The site on this restriction endonuclease from Mannheimia posed a mixed chemical problem. Aromatic and aliphatic side chains lay among lysines, arginine and exposed backbone, so a binder had to cover nonpolar surface while satisfying the polar groups around it. No binding was measured: every structure and outcome here came from a computational prediction.

Target sequence: MKLYKTKPLISNTPLFCPKEWMNNHNENGMLLRLIANMRLLGEFLRKTHPTFFSISDYKGVLATILIPSKELHQNLNKPGDIDMLIIPYTENNIVFSESLAVEAKVIRASYEQQGKSPKKFGFTQAQGLYDIGFPYVAICHFIVSDISPSHTWEKMLVGTVGNNDTLHSLRECFIDRLPLSLIERAQGRLLNNRKNPHIGVCSCYMNSNYHSNDELFIPEGSVCTKNMSDLEFVAYIEEYYRKNWRKFFNILKNKPHE

Starting design, an 86-residue minibinder: MIDVKVNGWEKSEEDPSLKVGFAVSDELDVLYKIVQEGDKVYVVAFYPDNSVEETVLEKISDDSFDGEEYKLFKNEDGEIILRIKD

Here is the predicted structure of the unmutated complex.
């Protein structure tokens, strides 16, 4: 039976979000912005999915959001809804056994309040996703903030890595260091509070005021470990995709140098 | 009744029988993913209340698809329009 995929999102495609989702930084808007930003999604996967970039056969991922647990299996004992589901594919196969379920939270920090943390980190929900059988489970903390005062910005050397691993287009830029500091703080809190080391954790800066700068602030993360009891549940993931494939966005693999 | 422009309405290179496009209604706060498969068009709406809904439209002419909630058509300027019905 043929399993369809929709057309991949085009590189540099503008966000396909309503203005309110971008302006309010709500959780669902942040998830769609991650999906629509092929480079940032690639960095997220590099930090959380243990095999996606080590296996050359993968061509991309299929991703969607807002999956009610009951649509996967009507007798599920809750973790509630799945915030994001990511399924890698090769040229010939959709690899449901390598699916990644993501629990997301938003941190609204500022220069004046850099220690902001979420009330709930998401570990309870992520543990539930792990327990029901998802092959990989990760938590992503999306961080938004204001801009630090311009006098605190630091001069940094910025360049582009070419196809032959050659660094070129070097230039000096003044960079707001606040996003990097917030990423470090958030990732430290995730690691310090994590009880289940099989669950991946990632801290990802995303702010509409830095629309292009999201690519400059590389996420920090810790990779998932594969769940041993995933075979029966993988069949439910496949059936969900078969019925709902049009809900999935197709994102090509972003190579390390592209 | 709200008309929104569909962006990126092109054939899928992996499956030329499919067309995919995207539309946004800032008034309704909704993202639409639109998929044509043969004589049917599917509108996938991502709502602000975190729900996602798929609706099917049937072909009524070469460039037009219609249903209870939506119509997809080409306007006088050649733009693809998703009409959101009241």
């Amino acid at each position: 039976m043929k399993l369809y995929k929709t057309k991949p999102l085009i590189s540099n495609t503008p966000l396909f979000c309503p203005k309110e989702w971008m302006n309010n930084h709500n959780e669902n808007g942040m998830l769609l912005r991650l999906i629509a930003n092929m480079r940032l999604l690639g960095e997220f996967l590099r930090k959380t999915h243990p095999t996606f970039f080590s296996i050359s056969d993968y061509k991309g991922v299929l991703a969607t959001i807002l999956i009610p647990s009951k649509e996967l299996h009507q007798n599920l004992n809750k973790p509630g809804d799945i915030d994001m589901l990511i399924i890698p594919y090769t040229e010939n196969n959709i690899v449901f056994s390598e699916s990644l379920a993501v629990e997301a939270k938003v941190i609204r920090a500022s220069y004046e309040q850099q220690g902001k943390s979420p009330k709930k980190f998401g570990f309870t929900q992520a543990q539930g996703l792990y327990d029901i059988g998802f092959p990989y489970v990760a938590i992503c903390h999306f961080i938004v903030s204001d801009i630090s005062p311009s006098h605190t910005w630091e001069k940094m050397l910025v360049g582009t890595v070419g196809n032959n691993d050659t660094l070129h287009s070097l230039r000096e830029c003044f960079i707001d260091r606040l996003p990097l500091s917030l990423i470090e703080r958030a990732q430290g809190r995730l690691l310090n509070n994590r009880k289940n080391p099989h669950i991946g954790v990632c801290s990802c800066y995303m702010n509409s005021n830095y629309h292009s700068n999201d690519e400059l602030f590389i996420p920090e993360g810790s990779v998932c470990t594969k769940n041993m009891s995933d075979l029966e549940f993988v069949a439910y993931i496949e059936e969900y995709y078969r019925k709902n494939w049009r809900k999935f966005f197709n994102i090509l693999k972003n190579k390390p140098h592209e | 009744m709200i008309d929104v422009k569909v962006n990126g309405w092109e054939k899928s290179e992996e499956d030329p029988s499919l067309k995919v496009g995207f539309a946004v209604s800032d008034e309704l706060d909704v993202l639409y993913k639109i998929v044509q498969e043969g004589d049917k068009v599917y509108v996938v709406a991502f709502y602000p209340d975190n729900s996602v809904e798929e609706t099917v439209l049937e072909k009524i002419s070469d460039d037009s698809f219609d249903g209870e909630e939506y119509k997809l058509f080409k306007n006088e300027d050649g733009e693809i329009i998703l009409r959101i019905k009241d």

The starting design, which served as the first reference, met the target mainly through its β-strands and adjoining loops.

The first design carried N7Y/D26E, both in loops. Binder Asn7 had only grazed target Phe16, while Asp26 had packed against target Lys19, forming a salt bridge and a hydrogen bond to its backbone. Once both substitutions were made, the predicted interaction was strengthened. Tyr7 packed against Phe16 and hydrogen-bonded to its backbone. Glu26 gave up the salt bridge but kept the other Lys19 contacts and reached target Pro18, and binder Leu31 gained target Leu15. Fuller coverage of this target loop probably helped, though neither substitution could be credited alone. This became the reference.

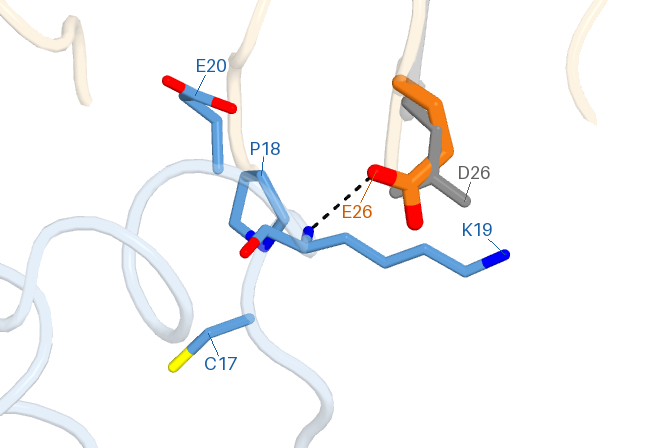
D26E beside target Cys17, Pro18, Lys19 and Glu20, with the old side chain gray, the new one orange and target residues blue. Only one of the repeated predictions is pictured each time, with dashes for its possible hydrogen bonds; the description keeps to bonds found in a majority of the models.

I34V shortened a strand residue that had no steady target contact. Against the target, this variant was predicted to perform worse than the reference. Val34 made no steady contact either, yet binder Tyr7 and Gly8 lost their hydrogen bonds to the target, and Leu31 left target Leu15. The missing methyl group may have supported the binder's own fold. Ile34 was kept.

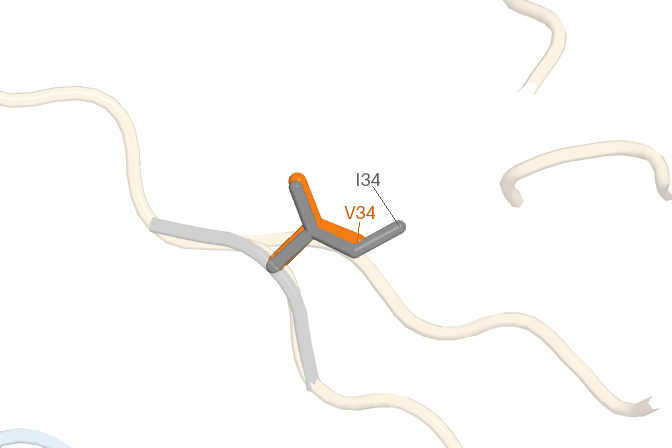
I34V, with no target residue close enough to be drawn.

D49K reversed the charge of a loop residue that also lacked steady contact with the target. The variant's modelled binding outperformed the reference. Lys49 found no lasting partner, but nearby binder Phe46 now packed against target Leu32, and binder Pro48 against target Trp21. The loop may have settled differently, although the contacts did not show why. D49K was carried forward.

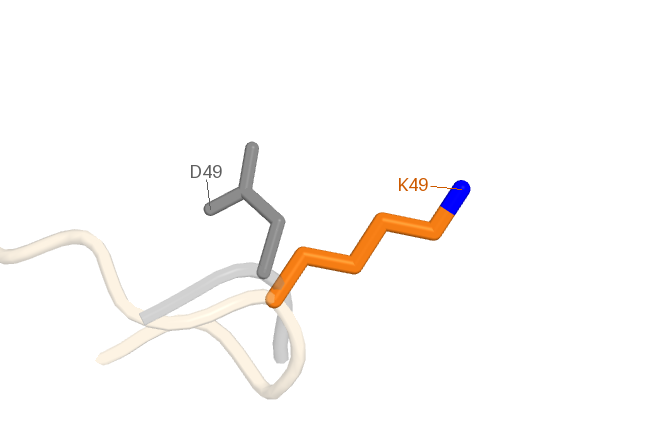
D49K, with no target residue near enough to appear.

P48G removed the loop proline that rested on target Trp21. The variant was expected to bind about as well as the reference. Gly48 traded that packing for a backbone hydrogen bond to target Asn28, while binder Gly8 lost its bond to target Lys7. Gains and losses may have balanced, and Pro48 stayed.

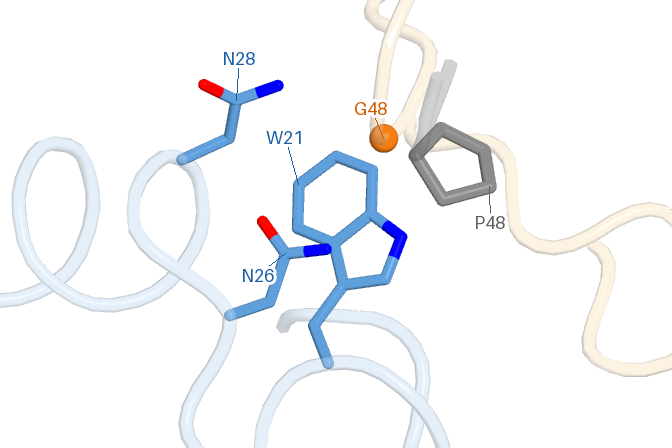
P48G near target Trp21, Asn26 and Asn28.

N50K replaced a loop residue that only brushed target Asn28 and Leu66. Swapped into the reference, it did not appreciably alter predicted binding. Lys50 brushed the same residues, suggesting that this peripheral position had little use for added length or charge. The substitution was not retained.

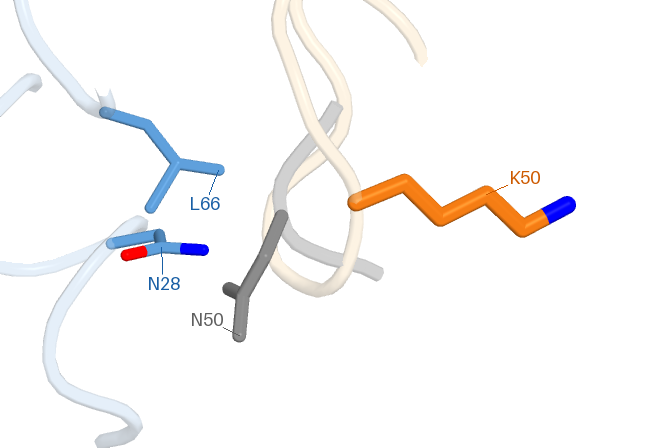
N50K beside target Asn28 and Leu66.

L31N put an amide in place of a strand leucine that lightly touched target Phe16, Pro18, Trp21, Leu32 and Phe249. Once it was made, the computed interaction was severely undermined. Asn31 hydrogen-bonded to the Phe16 backbone, but binder Glu26 lost its hold on target Pro18 and Lys19. The leucine had probably filled a hydrophobic hollow, where a hydrogen bond could not repay the cost of burying a polar group. Leu31 was kept.

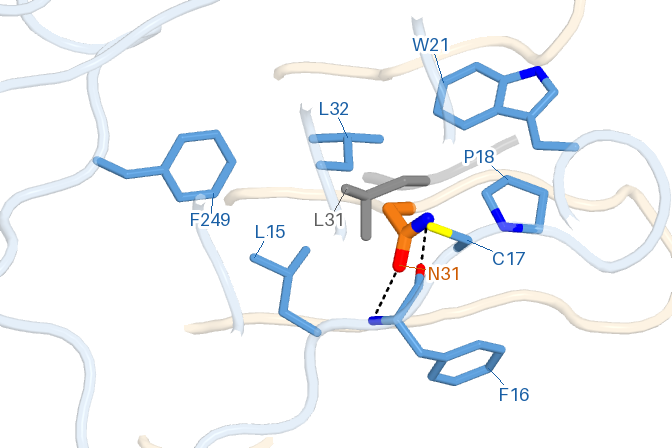
L31N among target Leu15, Phe16, Pro18, Trp21, Leu32 and Phe249.

E10R/L31I altered two strand positions: Glu10, which formed a salt bridge with target Lys7, and the same leucine in its nonpolar hollow. In the model, this design performed worse than the reference. Arg10 merely skimmed target Ser11, Asn12 and Thr13, while Ile31 packed against target Cys17, Pro18 and Trp21. Binder Glu37 gained a salt bridge to target Lys5, but binder Gly8 lost target Lys7, and Val20 lost both Thr6 and Lys7. Charge reversal near Lys7 was a plausible cause, though isoleucine's different branching could also have contributed. Neither substitution was kept.

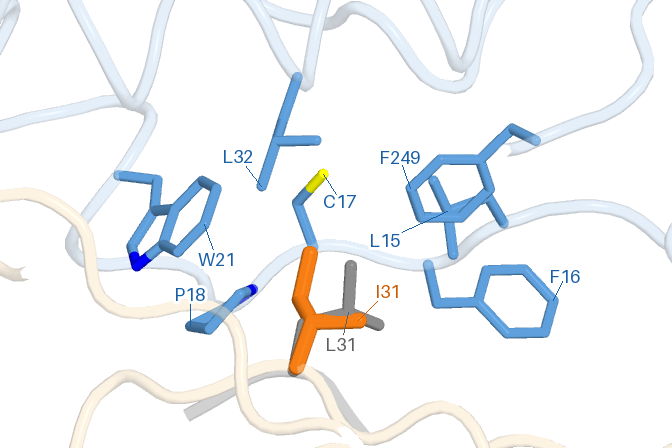
L31I among target Phe16, Cys17, Pro18, Trp21 and Leu32.

F46V shrank a strand residue that packed against target Leu32, Ile65 and Phe249. The variant's predicted binding fell short of the reference. Val46 packed against target Trp21 instead, and although binder Leu31 picked up Leu32, binder Gly8 and Val20 lost target Lys7. Valine was hydrophobic but apparently too small to span the patch covered by the ring. Phe46 stayed.

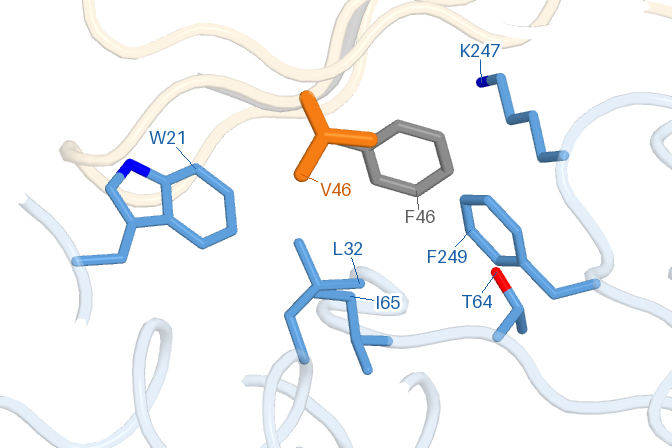
F46V facing target Trp21, Leu32, Ile65 and Phe249.

P48L offered a larger side chain where the binder's proline met target Trp21. By prediction, this variant bound about equally well. Leu48 kept Trp21, added packing against target Asn26 and made a backbone hydrogen bond to target Asn28. With glycine and leucine both matching proline, side-chain size seemed to matter little here. The reference stood.

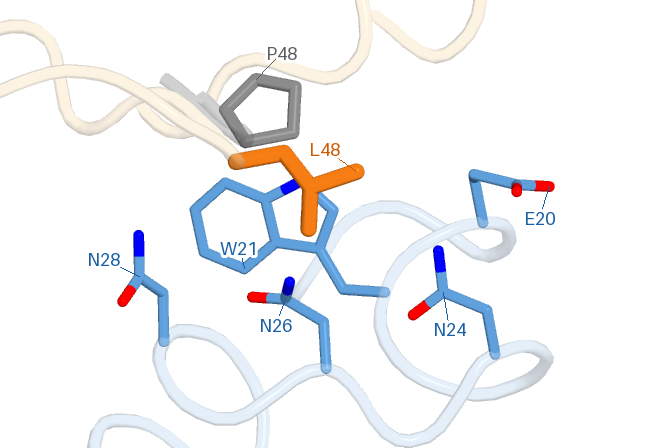
P48L near target Trp21, Asn26 and Asn28.

F46K introduced a positive charge where the binder's ring lay against target Leu32, Ile65 and Phe249. Swapped into the reference, it greatly impaired predicted binding. The variant could not be placed on the target with confidence, so no new contacts could be read. Losing the ring and forcing a charge into a nonpolar patch probably both hurt. It was discarded.

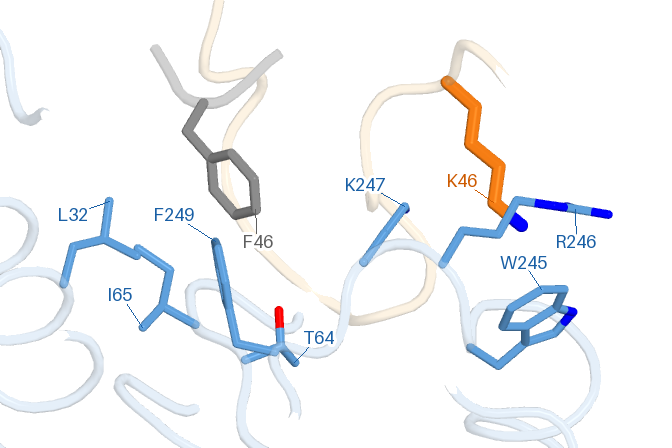
F46K, laid onto the earlier design's pose, near target Leu32, Ile65, Lys247 and Phe249.

D29Y replaced a strand aspartate that packed against target Glu20 and hydrogen-bonded through its backbone to target Trp21. With the substitution made, the modelled interaction was preserved at about the reference level. Tyr29 kept both contacts, though binder Gly8 and Val20 lost target Lys7. A backbone bond needs no particular side chain, which may explain the tolerance. Asp29 remained.

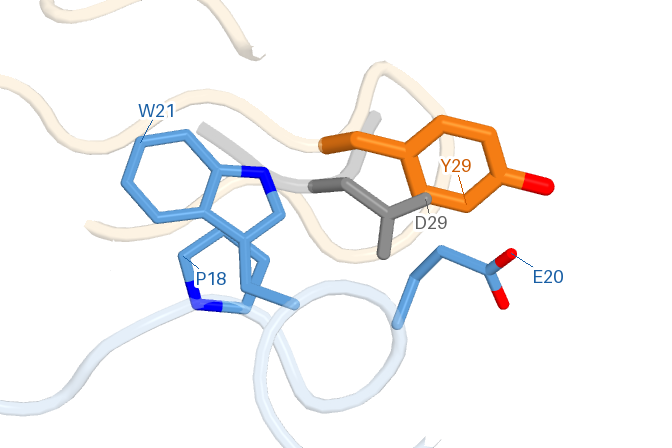
D29Y beside target Pro18, Glu20 and Trp21.

Y47H put a smaller ring at a loop position that only grazed target Trp21. Against the target, the variant was predicted to perform better than the reference. His47 made just glancing contact with Trp21 and target Leu66. Farther away, binder Asp15 gained packing against target Leu3, and binder Glu37 a salt bridge to target Lys2. The local contacts did not explain the gain, which may have reflected a small shift in the binder's seating. This became the reference.

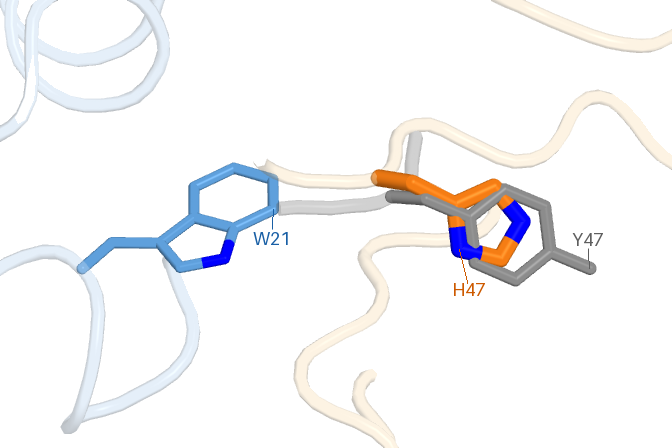
Y47H beside target Trp21.

H47R then replaced that histidine, lightly in touch with target Trp21 and Leu66, with a long cation. The variant's computed binding paralleled the reference. Arg47 brushed the same residues and target Asn28, while binder Asp15 lost target Leu3. The position apparently did not need an imidazole specifically, but His47 was retained.

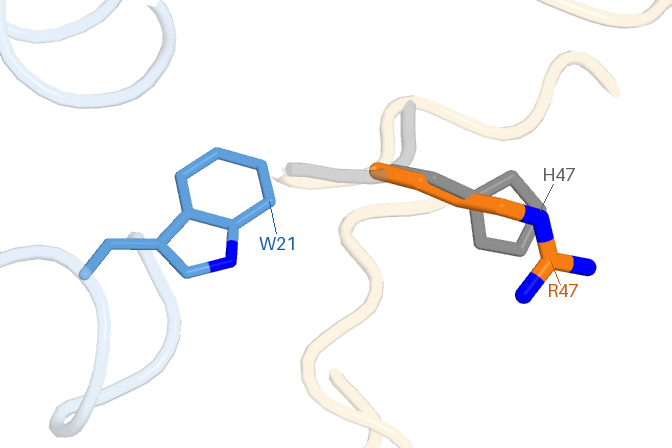
H47R beside target Trp21.

S12D/H47N changed a strand serine that barely reached target Lys7, along with the histidine skirting target Trp21 and Leu66. This design was expected to bind about as well as the reference. Asp12 packed against Lys7 and hydrogen-bonded to its backbone, whereas Asn47 only grazed Leu66. Both substitutions may have been neutral, or their effects may have cancelled. Neither was adopted.

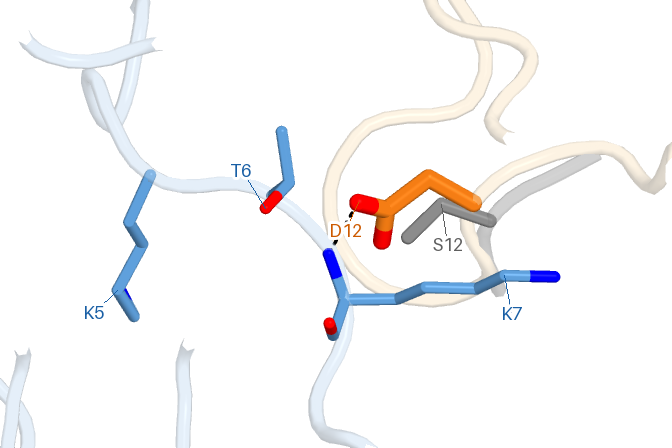
S12D near target Lys5, Thr6 and Lys7.

F46E placed an acid where the binder's phenylalanine packed against target Leu32, Ile65, Lys247 and Phe249. Swapped into the reference, it sharply impaired predicted binding. No reliable bound arrangement emerged, despite the nearby lysine as a possible partner. Since both charges had fared far worse and valine plainly worse, this patch appeared to need nonpolar bulk. Phe46 was kept.

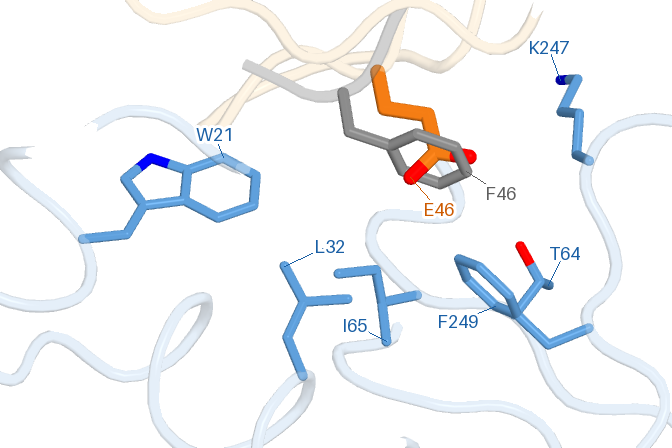
F46E near target Leu32, Ile65, Lys247 and Phe249.

The best design overall carried N7Y/D26E/Y47H/D49K. It was predicted to bind far better than the starting design, with a confidently modelled interface.

Final design: MIDVKVYGWEKSEEDPSLKVGFAVSEELDVLYKIVQEGDKVYVVAFHPKNSVEETVLEKISDDSFDGEEYKLFKNEDGEIILRIKD

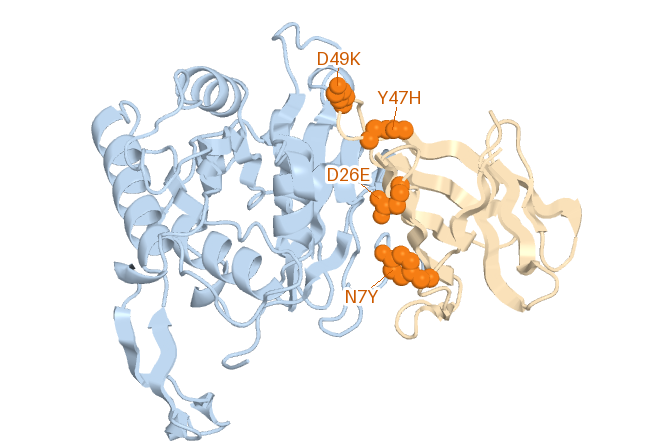
The whole final complex, with the target pale blue, the binder pale orange and side chains that differ from the start as orange spheres.

The predictions favored a hydrophobic center: a large nonpolar residue such as binder Phe46 over target Leu32, Ile65 and Phe249, and binder Leu31 against target Leu15 and Trp21. Binder Tyr7 and Glu26, favored as a pair, combined packing with hydrogen bonds to the backbone of target Phe16 and Lys19.

Other modelled contacts were never tested by substitution. Binder Phe22 and Val24 covered nonpolar target residues from Leu9 to Pro18, and binder Lys33 hydrogen-bonded to target Thr6 and the backbone of Arg246 and Phe248. Binder Glu37 and Glu54 supplied acidic partners for target Arg246.

Away from the center, the predictions favored Ile34, Lys49 and histidine over tyrosine at binder position 47, despite little direct contact, while positions 29, 48 and 50 tolerated the alternatives tried. They argued against charge or a small side chain at binder position 46, a polar residue at 31, shortening Ile34 and, less certainly, reversing the charge of Glu10 near target Lys7.